# Nanobody substitutions against a kinesin motor domain-containing protein

The target was a kinesin motor domain-containing protein from Gammaproteobacteria, possibly a single domain of it, and the binder was a 113-residue nanobody.

Target sequence: MQFILRIRPINHSDLGSECPYLVDEDDYAMYANGLLDDIASEVGVLSVSRSGDSLNIDVDDKIDEKQLKEIVKPYFSNDRFCKYRFVSLDVMS

Starting nanobody: QVQLQESGGGLVQPGGSLRLSCAASGTIVRYFKMGWYRQAPGKERELVASINSLGRTKYAESVEGRFTISRDNVKNTLYLQMNSLKPEDTAMYYCRDFSRNSWGQGTQVTVSS

This is the structural model for those sequences.
């Protein structure tokens, strides 16, 4: 089963005490590749690839959308550091 | 710039133990997937163990149950505890930061009777 995880860079509306400045394009790409590597290490994830702001995630057939949301959610929770933001997770038909 | 410095290698008898350390600067070991690789003479460098930013670990089949990867987020240091060492574990061991594709200089582990 294949899913697409969409993320975005930090924008001005995200700025605050824990994220005081925008992240340049090279640093954002590094963080996005780090997210790819992190998700690829999860049980049930078969492969991950990235094209810009989109991560294509191939999972074991026993993993549904709800389960994958729970698998990826910690990578966006309690983030005190300015890396990226969650946009959406959708099934690829 | 990422700097990774391995230590803790040495000569040990079969069945012995070693703990490798990788002191990191220019990166934060908690943020990124980190790993240990090894390369024996005449062989390709192979992944031994990895740990991701949430602490998910993976091991090569040949070391599972004997080696443990861990990190100390305060000291910004990655560890590899190696137990029940075998002659086939003899190799140069390298620390890697996956996101920056950065490597340390290596530390030699030699297991011989």
């Amino acid at each position: 089963m294949q899913f697409i995880l969409r993320i975005r860079p930090i924008n001005h509306s995200d700025l605050g005490s824990e994220c005081p400045y925008l992240v340049d394009e090279d640093d954002y790409a590094m963080y996005a590749n780090g997210l790819l590597d992190d998700i690829a290490s999860e049980v049930g994830v078969l492969s991950v690839s990235r094209s810009g702001d989109s991560l294509n995630i191939d999972v074991d057939d026993k993993i549904d959308e709800k389960q994958l949301k729970e698998i990826v959610k910690p990578y966006f929770s309690n983030d005190r550091f300015c890396k990226y933001r969650f946009v959406s997770l959708d099934v690829m038909s | 710039q990422v700097q990774l410095q391995e230590s803790g290698g040495g000569l040990v008898q079969p069945g012995g133990s070693l703990r490798l350390s990788c002191a990191a600067s220019g990166t934060i070991v908690r943020y990124f997937k980190m790993g240990w690789y090894r390369q024996a003479p005449g062989k390709e460098r192979e992944l031994v163990a990895s740990i991701n930013s949430l602490g998910r670990t993976k091991y090569a089949e040949s070391v599972e149950g004997r080696f443990t990867i861990s990190r100390d987020n305060v000291k910004n240091t990655l560890y590899l505890q190696m137990n029940s060492l075998k002659p086939e574990d003899t190799a140069m061991y390298y620390c890697r930061d996956f996101s920056r594709n950065s490597w340390g200089q290596g530390t030699q582990v030699t297991v011989s009777s």

Numbering is sequential along each chain and follows no antibody scheme. All structures and binding effects were computed, not measured.

The site was largely helical, with acidic residues near hydrophobic ones. In the starting binder's CDR1, Y31 rested on target F81, F32 on target M30 and Y31, and K33 met target D37 and S41. In CDR2, N52 and S53 hydrogen-bonded to target D38, L54 covered target P74 and Y75, R56 paired with target E42, and K58 reached target A40 and S41. In CDR3, R100 lay against target M30.

Each candidate was made from, and compared with, the best design so far.

## 1. S99V

Predicted affinity was lower with S99V in CDR3. The serine had only grazed target M30, N33, G34 and D37. Valine offered more nonpolar surface, but the model could not place this candidate reliably, leaving the cause unclear.

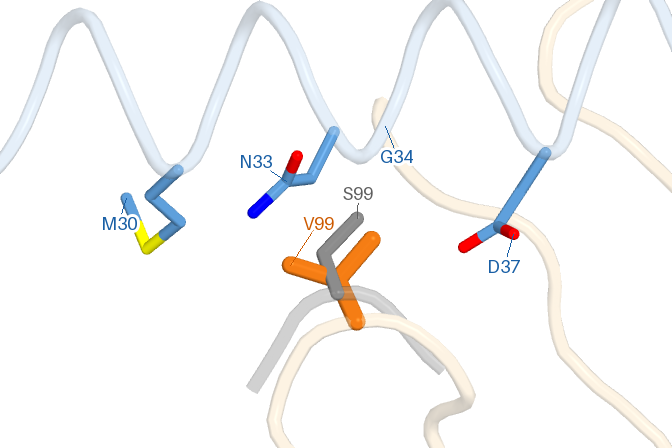
S99V is shown with the old side chain in gray, the new one in orange, and target M30, N33, G34 and D37 in blue. Dashes in these pictures mark polar contacts in a single prediction; the discussion ignores those that don't recur across predictions.

## 2. L54G and F98Y

With L54G and F98Y, the nanobody was predicted to bind more weakly. Binder L54 had covered the rings of target P74 and Y75, while binder F98 skimmed target D37. No dependable complex emerged. Glycine removes a hydrophobic side chain and loosens the backbone, a plausible cost, although the tyrosine may also have contributed.

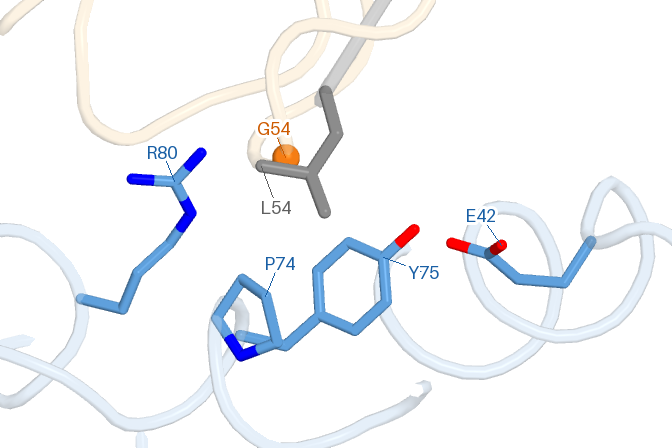
L54G is shown near target E42, P74, Y75 and R80.

## 3. R56H

Computed binding went down with R56H in CDR2. The arginine had lain along target E42 and formed a salt bridge with it. Histidine is shorter and mostly neutral, so this design may have missed the charge pairing, though its binding geometry was uncertain.

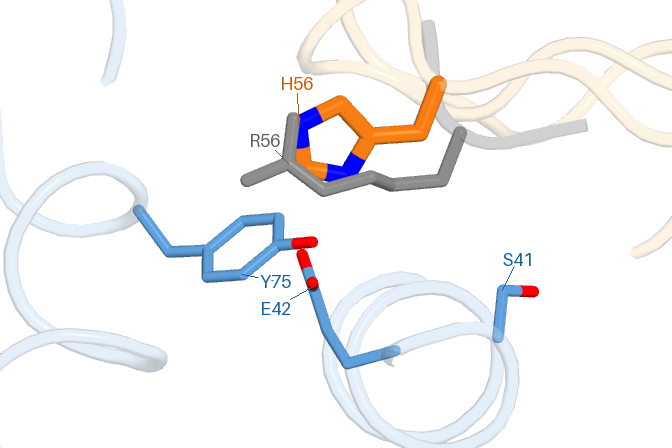
R56H is shown beside target S41, E42 and Y75.

## 4. R56S

The substitution R56S was expected to hurt binding. Serine can hydrogen-bond, but probably lacked the reach to replace arginine against target E42. The model settled on no clear arrangement.

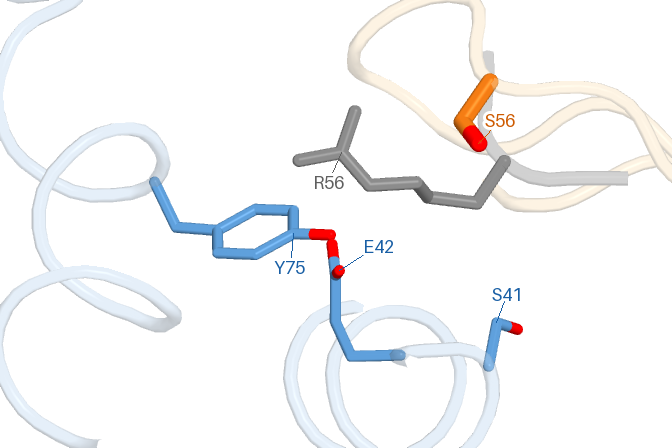
Target S41, E42 and Y75 are drawn around R56S.

## 5. R56A

R56A made the nanobody less likely to bind, by the model. Alanine's methyl group can offer target E42 neither a charge nor a hydrogen bond. That loss was a likely explanation, though the new contacts could not be read, and R56 stayed.

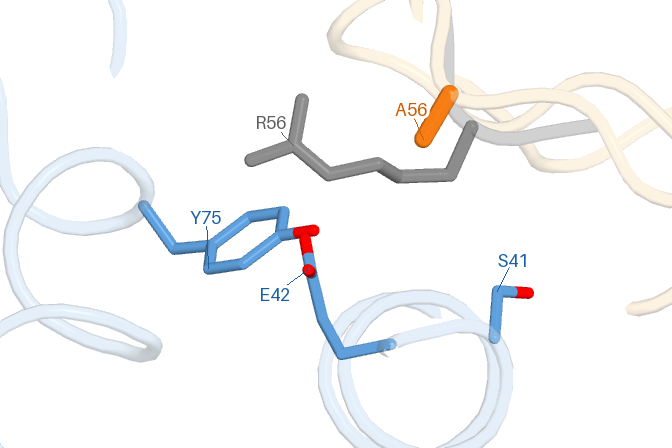
R56A appears with target S41, E42 and Y75.

## 6. R100F

Predicted affinity fell with R100F in CDR3. The arginine had leaned on target M30. An aromatic ring often suits methionine, but this candidate had no trustworthy placement; perhaps the rigid ring could not fit where a flexible chain had.

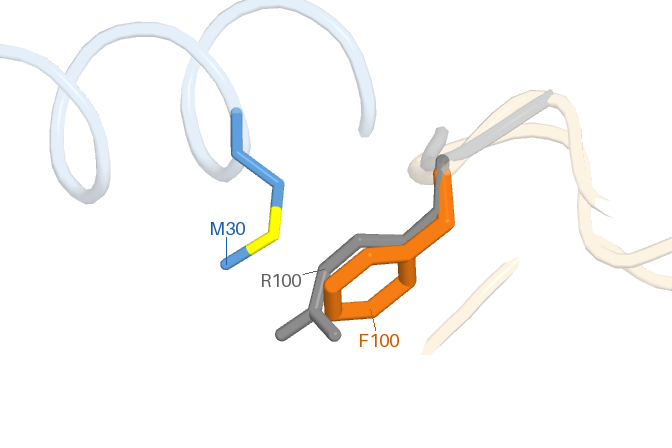
R100F is overlaid on the earlier design's pose beside target M30.

## 7. S99Y

The S99Y candidate was predicted to bind more weakly. The serine had sat at the fringe of target M30, N33, G34 and D37, where tyrosine may have been too bulky. The predicted complex was too uncertain to confirm this, and the starting nanobody remained the best design so far.

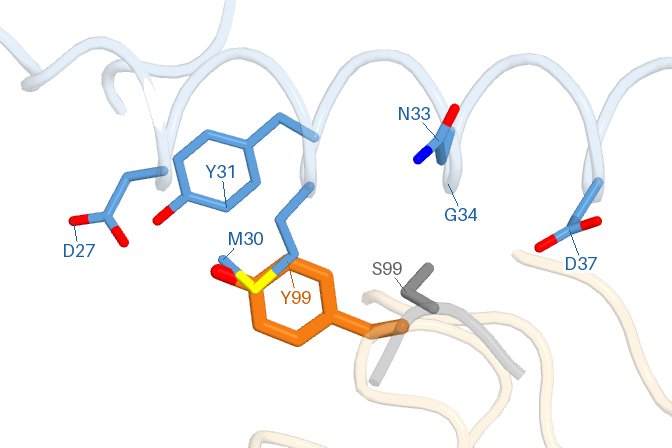
S99Y is laid onto the earlier design's pose with target D27, M30, Y31, N33, G34 and D37.

## 8. K58Q

Computed binding went up with K58Q in CDR2. The lysine had hydrogen-bonded to the backbone of target A40 and rested against target S41, and glutamine kept only the S41 contact. Elsewhere, binder Y31 gained contact with target K83. The local contacts did not explain the improvement, which may have reflected a small shift in how the binder sat. K58Q was carried forward.

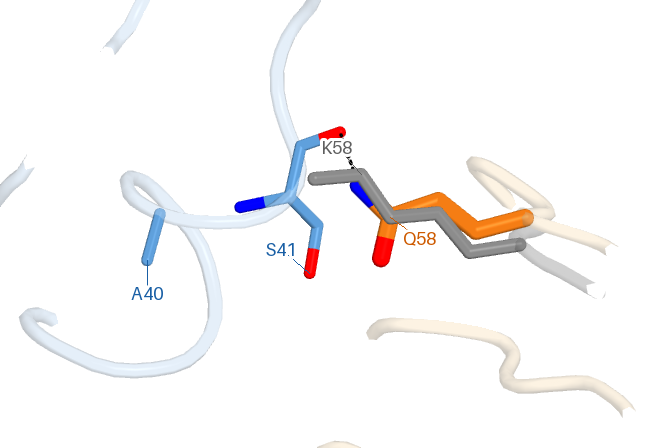
K58Q is shown next to target A40 and S41.

## 9. K33A

Predicted affinity was far lower with K33A in CDR1. The lysine had lain against target D37 and hydrogen-bonded to target S41. With alanine, the model found no convincing complex, suggesting that length, positive charge or both mattered beside this acidic stretch.

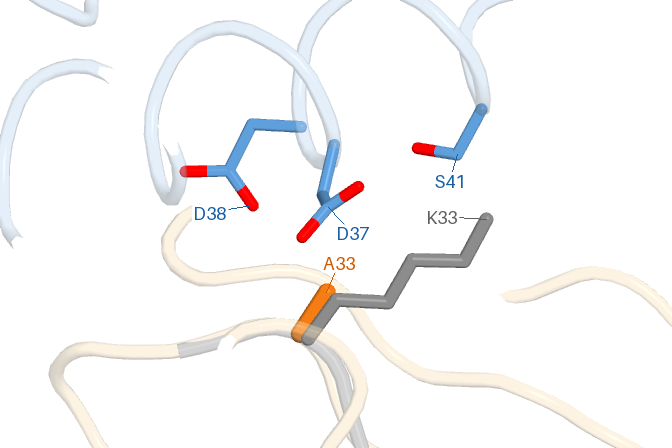
K33A is drawn with target D37, D38 and S41.

## 10. K33R

With K33R, the nanobody was predicted to bind more tightly. Arginine lay against target D37 and S41, though without lysine's hydrogen bond to S41. Binder N52 now hydrogen-bonded to that serine instead of simply touching it. In CDR3, F98 settled against target D37 and the backbone of binder S99 hydrogen-bonded to it.

The longer, still positive side chain appeared to suit the acidic surface and to help the neighbouring loops engage. K33R was kept.

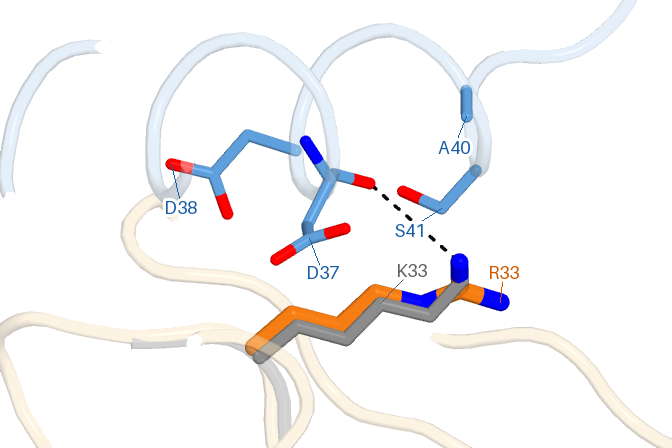
K33R is drawn with target D37, D38, A40 and S41.

## 11. R56D and R100V

Together, R56D and R100V were expected to hurt binding badly. Binder R56 had formed a salt bridge with target E42, whereas binder R100 by now only brushed target M30. Aspartate would probably repel E42, but the candidate could not be placed with confidence, and neither substitution was isolated.

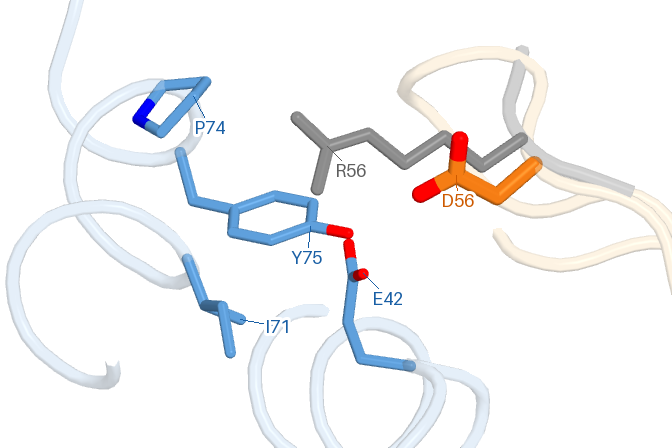
R56D appears with target E42, I71, P74 and Y75.

## 12. S99V

On the design carrying K58Q and K33R, S99V raised predicted affinity. Valine preserved the backbone hydrogen bond to target D37 and added close contact with target M30, N33 and G34. A glycine leaves a shallow hollow on a helix, which may suit a small branched side chain.

The same substitution had lowered computed binding in the starting design. Plausibly, valine fitted only after K33R had brought CDR3 against target D37. S99V was carried forward.

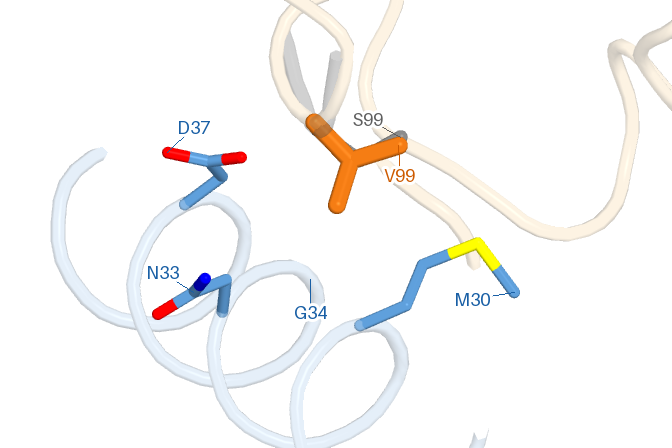
S99V is shown among target M30, N33, G34 and D37.

## 13. Y31E and N52D

Computed binding dropped steeply with binder substitutions Y31E and N52D. The tyrosine had rested on target F81. The asparagine had lain against target D38 and hydrogen-bonded to its backbone, as well as to target S41 and Y75. No reliable arrangement remained. Aspartate near target D38 and E42 probably brought repulsion and removed a hydrogen-bond donor, although losing the aromatic ring could also have mattered.

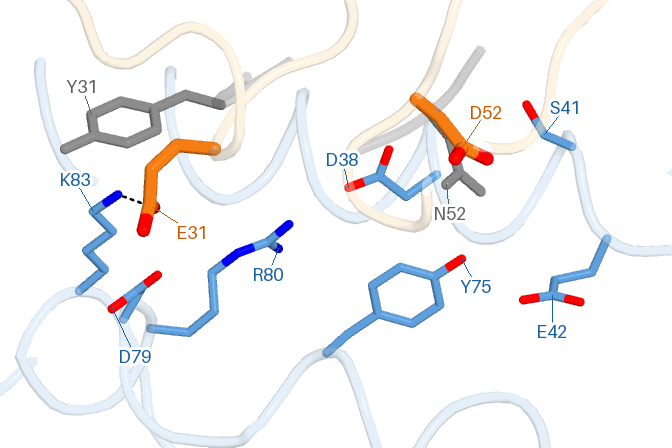
N52D and Y31E are shown with target D38, S41, E42, Y75, D79, R80 and K83.

## 14. Y31V and R100L

The candidate with Y31V and R100L was much less likely to bind, by the model. Binder V31 only skimmed target F81 and K83, where tyrosine had sat firmly on F81. Binder L100, like the arginine, hardly reached target M30.

Binder Q58 gained contact and a hydrogen bond with target S41, but binder N52 lost its bond to the backbone of target D38, and binder V99 lost its hold on target G34 and D37. The pair seemed to unsettle the centre of the interface from its edges.

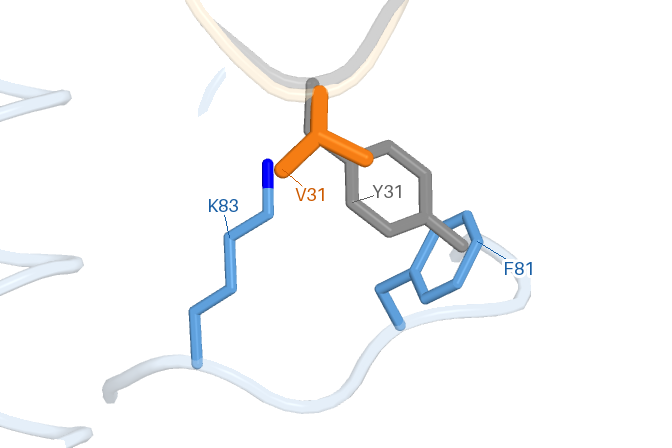
Y31V is drawn beside target F81 and K83.

## 15. R56K and R100V

Predicted affinity was much lower with R56K and R100V. Lysine preserved the salt bridge to target E42, while binder V100 made no lasting contact. Binder Y31 gained contact with target D79 and K83, and binder S53 hydrogen-bonded to target R80. However, binder F98 left target D37, and binder V99 lost target G34 and its bond to D37. The loosening of CDR3 probably outweighed the gains, though either substitution could have caused it.

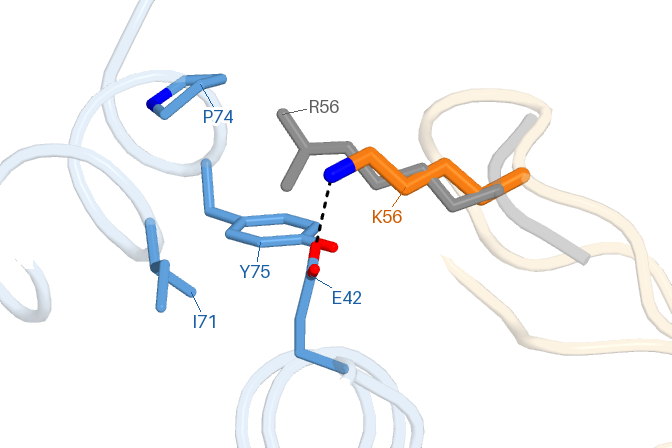
R56K is shown near target E42, I71, P74 and Y75.

## 16. F32M and V99L

With F32M and V99L, the nanobody was predicted to bind far more weakly. Binder F32 had covered target M30 and Y31, and binder V99 had fitted against target M30, N33 and G34. Both replacements were hydrophobic, yet the model gave no credible placement. Shape therefore seemed to matter on this patch, whether the trouble was the missing ring, the larger leucine or both.

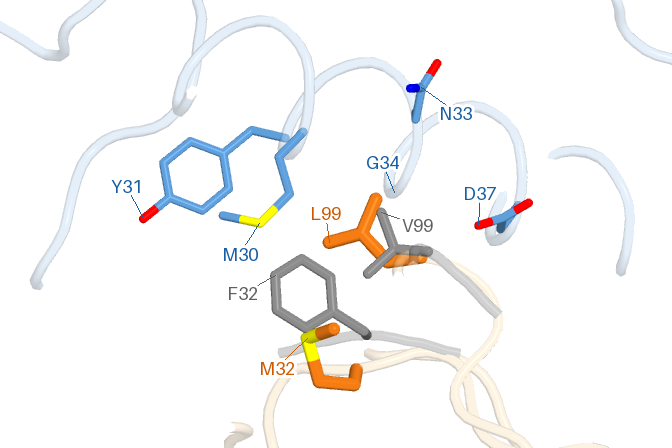
V99L and F32M are overlaid on the earlier design's pose with target M30, Y31, N33, G34 and D37.

## 17. R56H and R100S

Computed binding rose with R56H and R100S. Histidine stayed against target E42 and replaced the salt bridge with a hydrogen bond, and binder N52 gained its own hydrogen bond to E42. Binder S100 gave up the arginine's glancing contact with target M30.

R56H alone had lowered predicted affinity in the starting design, so the difference could lie in R100S or in the substitutions adopted since. The salt bridge appeared dispensable in this setting. Both substitutions were kept.

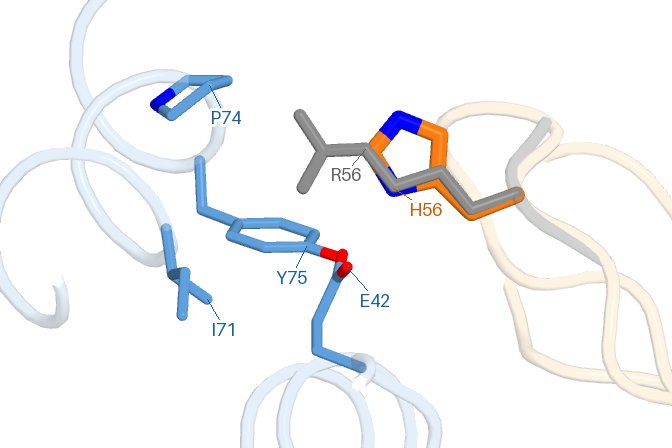
R56H appears with target E42, I71, P74 and Y75.

## 18. V29I and R30Q

The CDR1 substitutions V29I and R30Q were expected to help binding. Neither valine nor isoleucine at binder position 29 held a persistent target contact, and glutamine lost the arginine's faint contact with target R80. The contacts did not explain the gain; less repulsion between arginines or a better-supported loop were possibilities. Both substitutions were retained.

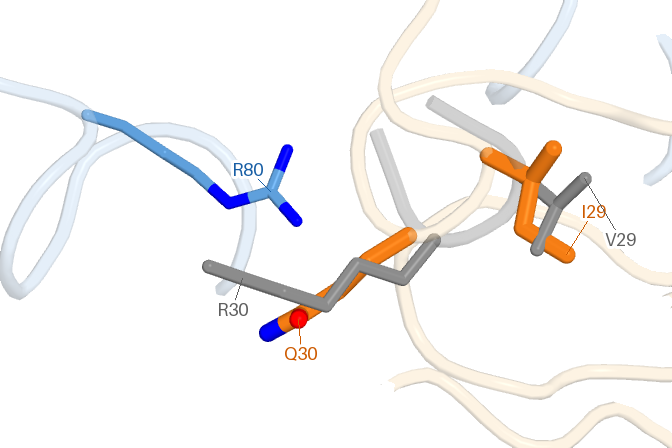
R30Q and V29I are drawn with target R80.

## Final design

The best design overall was the last candidate, carrying V29I, R30Q, K33R, R56H, K58Q, S99V and R100S. Its predicted affinity was far higher than that of the starting nanobody, and its interface was modelled with confidence.

Final sequence: QVQLQESGGGLVQPGGSLRLSCAASGTIIQYFRMGWYRQAPGKERELVASINSLGHTQYAESVEGRFTISRDNVKNTLYLQMNSLKPEDTAMYYCRDFVSNSWGQGTQVTVSS

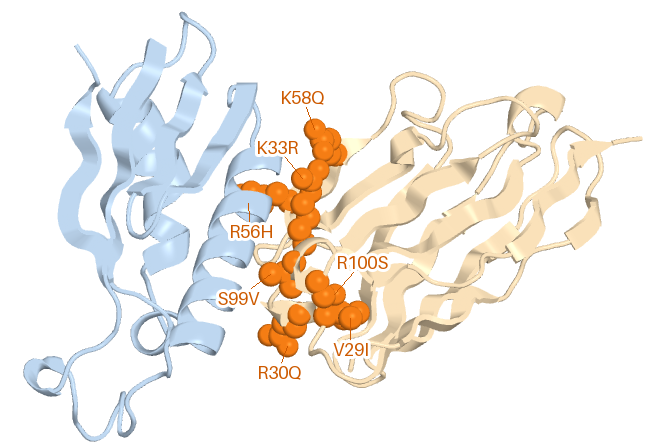
The final complex is shown with the target in pale blue, the binder in pale orange, and side chains that differ from the start as orange spheres.

## What the predictions favored

Around target D37, D38, S41 and E42, the predictions favored hydrogen-bond donors and a well-placed positive charge. Binder position 33 preferred arginine to lysine, and lysine to alanine. Binder N52 hydrogen-bonded to target D38, S41, E42 and Y75, and binder S53 to target D38 and R80. Binder position 56 engaged target E42, with arginine favored initially and histidine accepted later alongside R100S.

On either side, they favored closely fitting hydrophobic groups: binder F32 on target M30 and Y31, and binder L54 on target P74 and Y75, though neither was varied alone. A compact valine suited binder position 99 once F98 and the CDR3 backbone lay against target D37. Binder positions 30, 58 and 100 could be neutral and polar.

The predictions argued against alanine at binder position 33 and, in the starting design, against small residues at 56 or aromatic rings at 99 or 100. Paired substitutions also fared poorly when they put acidic residues at 52 or 56, put valine or leucine at 100, or replaced binder Y31, although that tyrosine was not among the final contacts. These preferences depended on context, so a rejected substitution could merit another test after nearby contacts had changed.